User: What is the target, and where does the binder sit on it?

Expert: It is a nitroreductase from Pseudoclavibacter. The binder, a nanobody, covers a site made of helices, strands and loops, with both hydrophobic and charged side chains. All structures and binding changes here are computed predictions, not measurements.

User: Here are the sequences, numbered sequentially along each chain rather than by an antibody scheme.

Target: MSEQQTVDAGARRVPTSEPVIDLIAGRWSPRAFSDATVSDATLAAGLEAARLAPSAYNSQPWRFIVGRRGGHVFDRILAHLIPFNQGWARDAAALVLNVAVIEADGRKAPLALYDLGLAVQSLVLQLQASDVASHQISGIDPDALDSEFGLGAGELAGLHAVTVTVIGVPGDPAQLDAGTRERETAPRERLPLDELVLLAD

Starting binder: QVQLVESGGGLVQAGGSLRLSCAASGSIFLINVMGWYRQAPGKQRELVAAITSGGDTNYADSVKGRFTISRDNAKNTVYLQMNSLKPGDTAVYYCNLAQPLLRKLLEYWGQGTQVTVSS

Which direction does binding move with K104I?

Expert: Downward, in the prediction. The binder's K104, in CDR3, only grazes the target's P142, and isoleucine does likewise, so the contacts don't explain the loss. The starting design remains the current lead.

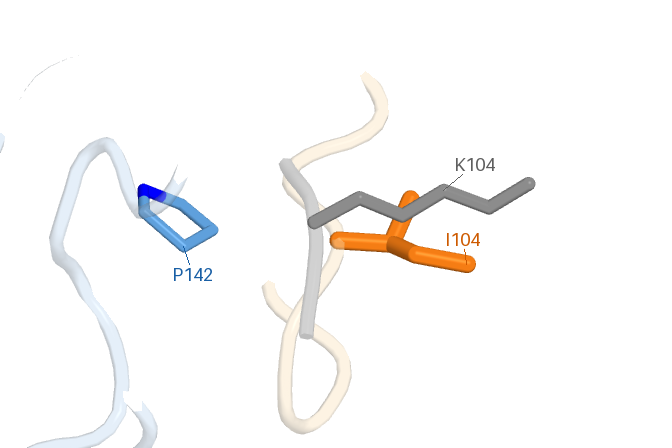
K104I near the target's P142, with the old side chain gray, the new one orange and target residues blue. Each close-up shows one of several predicted models, with close polar atoms joined by dashes; the text follows the consensus of the predictions, so the two can differ.

User: State how the G55A substitution alters the interaction with the target.

Expert: The predicted interaction is essentially unaltered. In CDR2, the glycine's backbone hydrogen bonds to the target's R183, whereas alanine merely brushes that residue. The bond seems dispensable, and the lead stays.

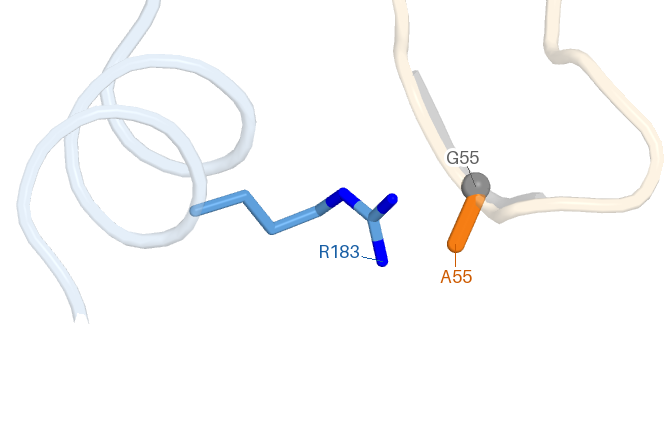
G55A beside the target's R183.

User: Is L105V an upgrade or a downgrade?

Expert: A large predicted downgrade. The binder's L105, in CDR3, rests against the target's I82 and D141. With valine, no reliable bound arrangement emerges. Valine is also hydrophobic but shorter, which suggests that reach or shape matters here.

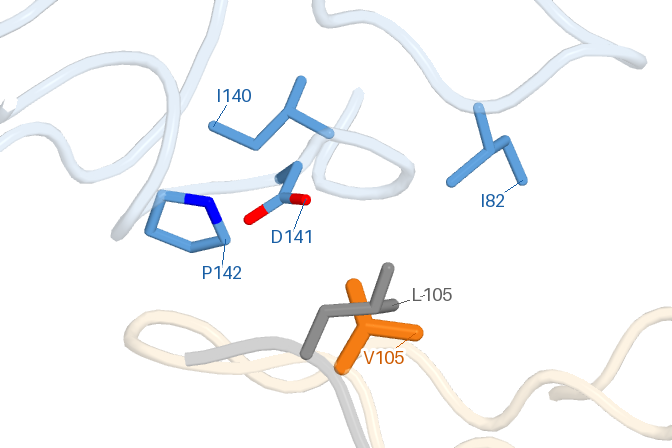
L105V with the target's I82, I140, D141 and P142.

User: Is binding better after L105H, or not?

Expert: Not. It is predicted to be much worse, again without a dependable placement on the target. A flat, polar ring is probably a poor replacement for leucine against the target's I82.

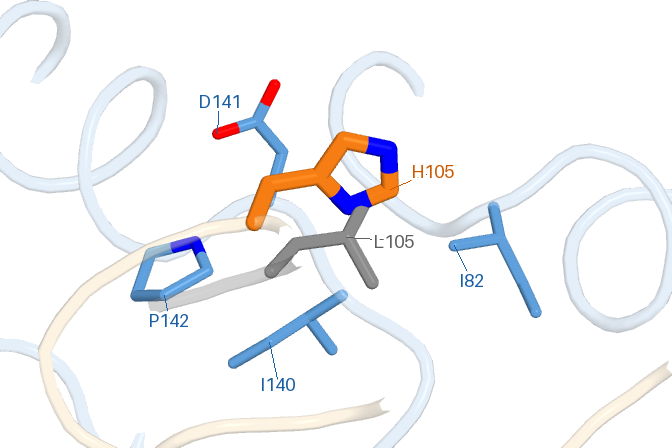
L105H with the target's I82, I140, D141 and P142.

User: How does Y59R/P100S fare against the current lead?

Expert: It fares better in the prediction and becomes the current lead. In CDR2, tyrosine lies against the target's D177, and arginine keeps that contact while adding a salt bridge. In CDR3, proline touches the target's S138 and G139, whereas serine stays against S138 and hydrogen bonds to its backbone.

The binder's L105 also gains the target's I140, while its D56 and L102 ease away from the target's R183 and V162, respectively. Either substitution, or both, could account for the gain.

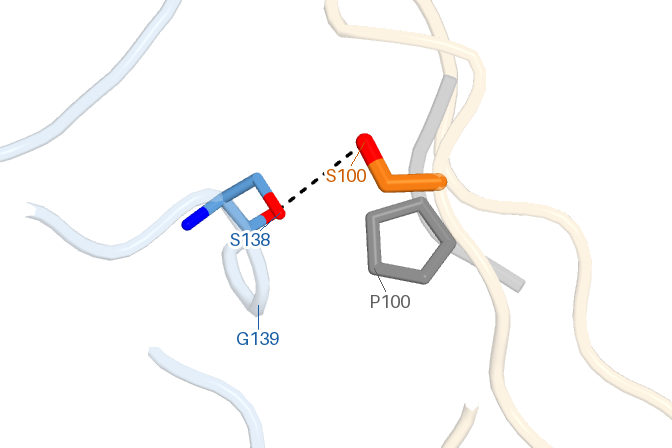
P100S beside the target's S138 and G139.

User: Give a verdict on L105Q: tighter, looser, or same binding?

Expert: Much looser, as modelled. Leucine now nestles against the target's I82, I140 and D141, and glutamine yields no trustworthy complex. Its polar amide is presumably ill suited to the isoleucines.

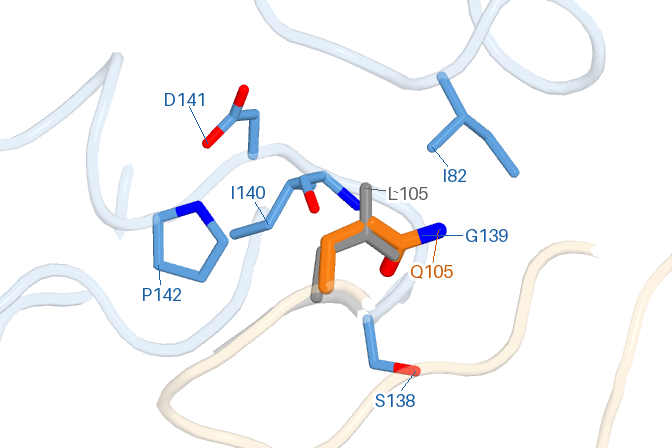
L105Q with the target's I82 and S138 through P142.

User: Which direction does binding move with G55F?

Expert: Upward, by prediction, so it is carried forward. In the current lead, glycine only skims the target's R183, and phenylalanine lightly touches R183 and G179. The binder's T57 gains contact with the target's G179 and hydrogen bonds involving the backbone at G179 and T180, although its D56 loses a salt bridge to R183. The benefit may come from repositioning CDR2 more than from the ring's own contacts.

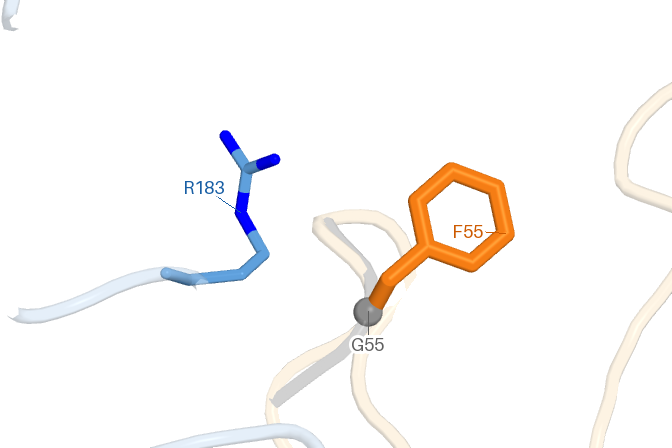
G55F beside the target's R183.

User: State how D56W alters the interaction.

Expert: The predicted interaction is greatly diminished. This CDR2 aspartate touches the target's R31 and T180 and forms a salt bridge with R31. Tryptophan gives up the bridge and lies against R31, F84, W88 and H135. The binder's T57 loses its hydrogen bonds to the target's D177 and G179, suggesting that the bulky ring displaces the loop.

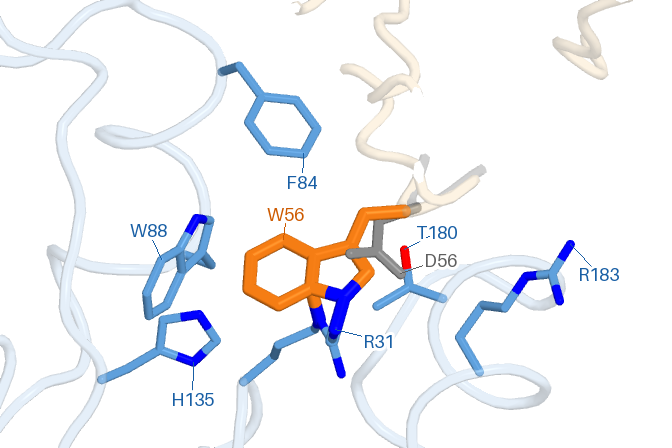
D56W among the target's R31, F84, W88, H135, T180 and R183.

User: Is A50G an upgrade or a downgrade?

Expert: A predicted upgrade, and it becomes the current lead. This CDR2 alanine presses on the target's F84, whereas glycine hardly meets it, and the binder's D56 regains its salt bridge to R183. Removing the methyl group may give the F84 ring room to settle.

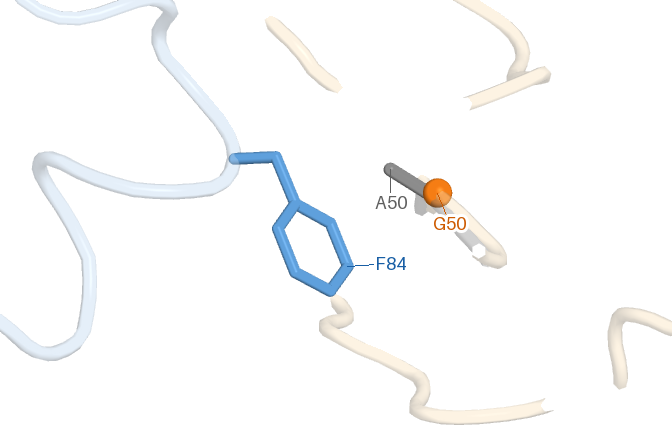
A50G beside the target's F84.

User: Is binding better after D56E, or not?

Expert: Not better; the prediction is about unchanged. Aspartate forms salt bridges with the target's R31 and R183. The longer glutamate keeps only the R31 bridge but adds contact with T180 and R183, apparently an even trade. The lead keeps aspartate.

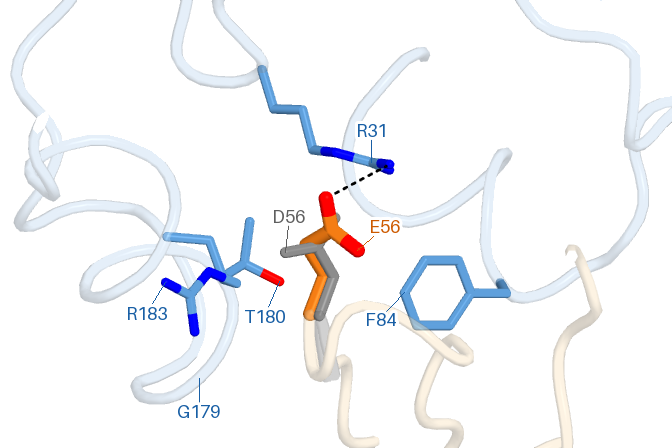
D56E with the target's R31, F84, G179, T180 and R183.

User: How does L105H fare on the current lead?

Expert: It fares far worse in the prediction, as it did earlier. This time histidine hydrogen bonds to the backbone of the target's I140, but leucine's snug fit against I82, I140 and D141 is gone. The polar bond appears to be poor compensation.

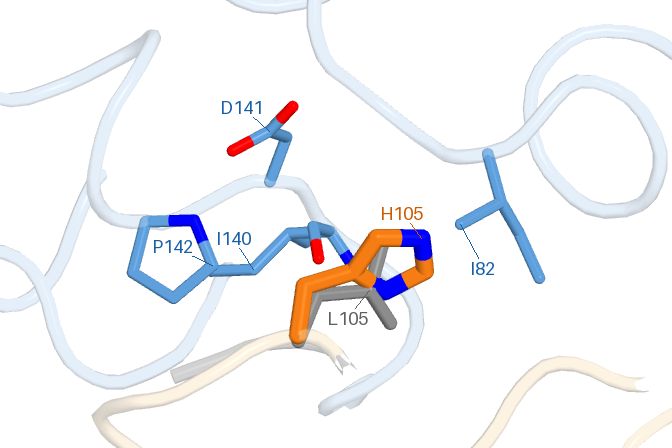
L105H with the target's I82, I140, D141 and P142.

User: Give a verdict on D56E/K104V: tighter, looser, or same?

Expert: About the same, as computed, so neither is kept. Glutamate repeats its trade around the target's R183. Lysine at binder position 104 grazes the target's P142, and valine grazes P142 and D143. Since D56E alone is neutral, valine seems to matter little here.

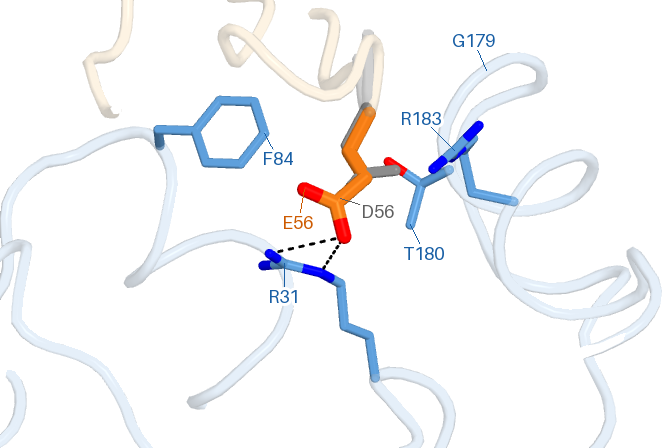
D56E with the target's R31, F84, G179, T180 and R183.

User: Which direction does binding move with G50H?

Expert: Sharply downward, in the prediction. Histidine leans on the target's F84, which glycine scarcely touches, but the binder's V33 loses F84, and its framework residues Y37 and L47 lose the target's P83. The binder's L102 regains the target's V162, yet the added ring probably wedges the hydrophobic surfaces apart.

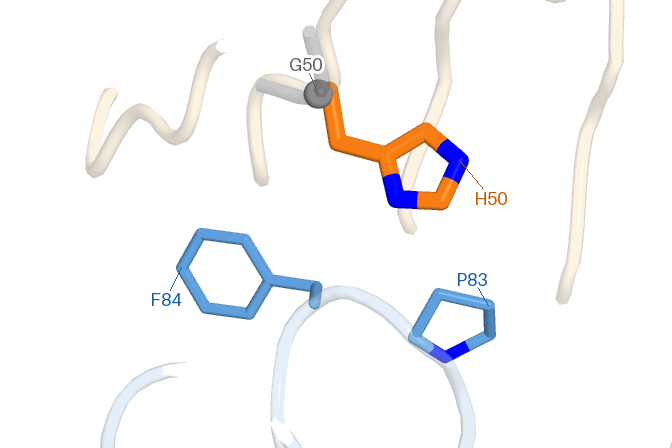
G50H beside the target's P83 and F84.

User: State how L105P alters the interaction.

Expert: It is predicted to be severely diminished, with no convincing bound structure. Proline likely cannot reproduce leucine's reach to the target's I82, I140 and D141, and it also constrains the CDR3 backbone.

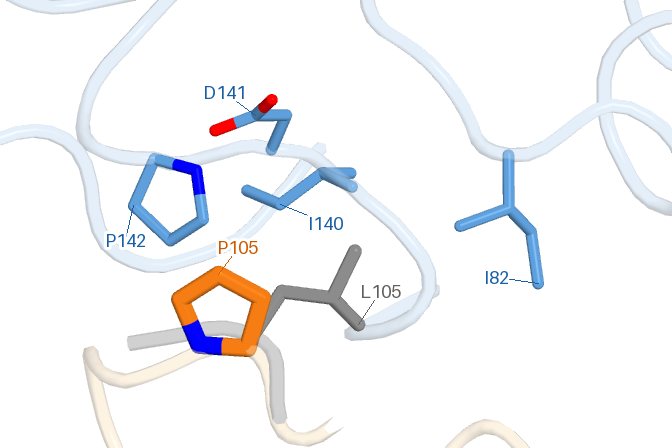
L105P with the target's I82, I140, D141 and P142.

User: Is D56E/E107Q an upgrade or a downgrade?

Expert: Neither; the prediction is a sideways move, and the lead stays. Glutamate at binder position 56 again keeps the salt bridge to the target's R31 and loses the one to R183. Position 107, in CDR3, has no lasting contact with the target as either glutamate or glutamine.

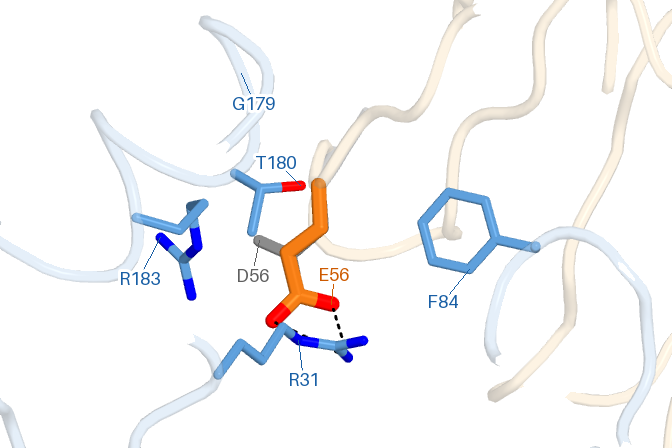
D56E with the target's R31, F84, G179, T180 and R183.

User: Is binding better after V33D/L102I, or not?

Expert: Not. It is predicted to be far worse, and the binder cannot be placed with confidence. In the lead, V33 of CDR1 sits against the target's I82 and F84, while L102 of CDR3 only brushes S138, P142 and A161 through T163. Putting a charge against hydrophobic residues is the likelier cause, but this trial cannot separate the substitutions.

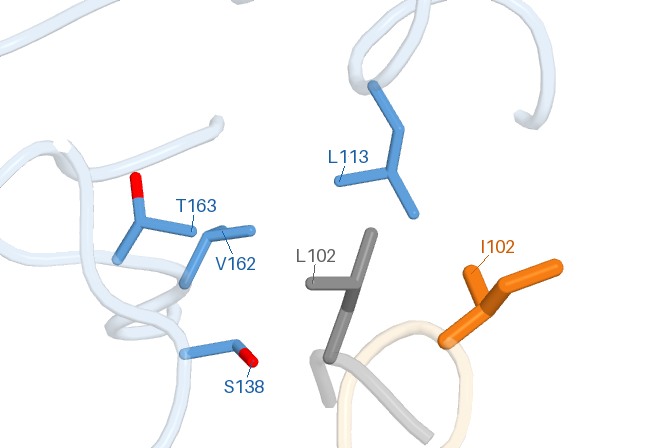
L102I, laid onto the earlier design's pose, with the target's L113, S138, V162 and T163.

User: How does D56N fare against the current lead?

Expert: About equally, as modelled, so it is not adopted. Asparagine loses aspartate's salt bridges, but it hydrogen bonds to the target's R31 and touches R31, T180 and R183. A modest polar side chain apparently suffices, even without a charge.

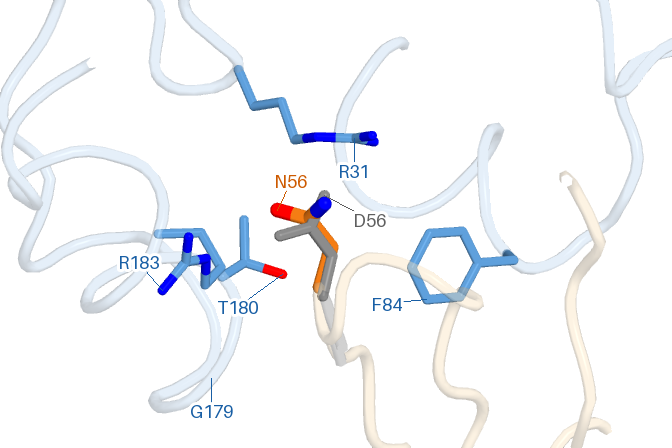
D56N with the target's R31, F84, G179, T180 and R183.

User: Give a verdict on G50K: tighter, looser, or same?

Expert: Far looser, by prediction, with no credible complex. Glycine leaves room beside the target's F84, and a long, charged lysine probably crowds that hydrophobic spot.

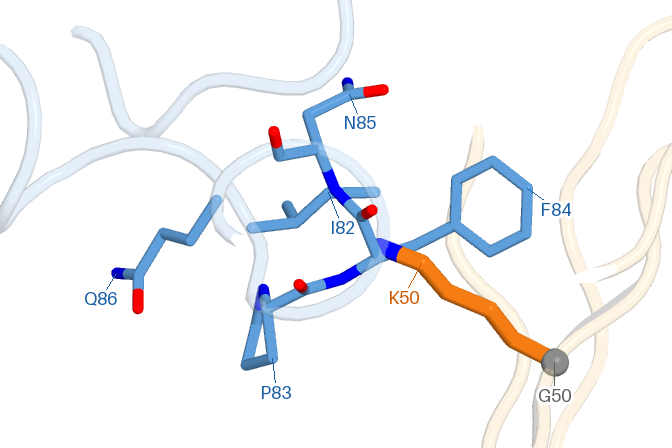
G50K, laid onto the earlier design's pose, with the target's I82 through Q86.

User: Which design is best overall?

Expert: The one carrying A50G/G55F/Y59R/P100S. Its modelled interface is confident, and it is predicted to bind far better than the start.

Its sequence: QVQLVESGGGLVQAGGSLRLSCAASGSIFLINVMGWYRQAPGKQRELVAGITSGFDTNRADSVKGRFTISRDNAKNTVYLQMNSLKPGDTAVYYCNLAQSLLRKLLEYWGQGTQVTVSS

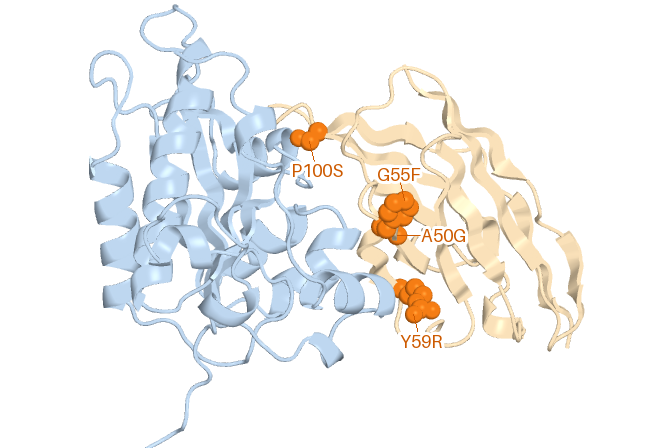
The whole final complex, with the target pale blue, the binder pale orange and the side chains that differ from the start as orange spheres.

User: What does this target want from a binder?

Expert: The predictions favor hydrophobic cover for the target's I82, P83, F84 and I140, supplied by the binder's V33, Y37, L47 and L105. Leucine at 105 far outperforms every replacement tried, and position 50 does best as glycine, apparently leaving room for F84.

Around that core, they favor polar partners. The binder's position 56 accepts aspartate, glutamate or asparagine facing the target's R31, and its T57 hydrogen bonds along D177, G179 and T180, with phenylalanine preferred at binder position 55. The binder's R59 and S100, favored as a pair, meet the target's D177 and the S138 backbone.

They argue against bulk at binder position 50, tryptophan at 56, isoleucine at 104, and shorter or polar side chains at 105. A charge at 33 is also suspect, though it appears only alongside another substitution.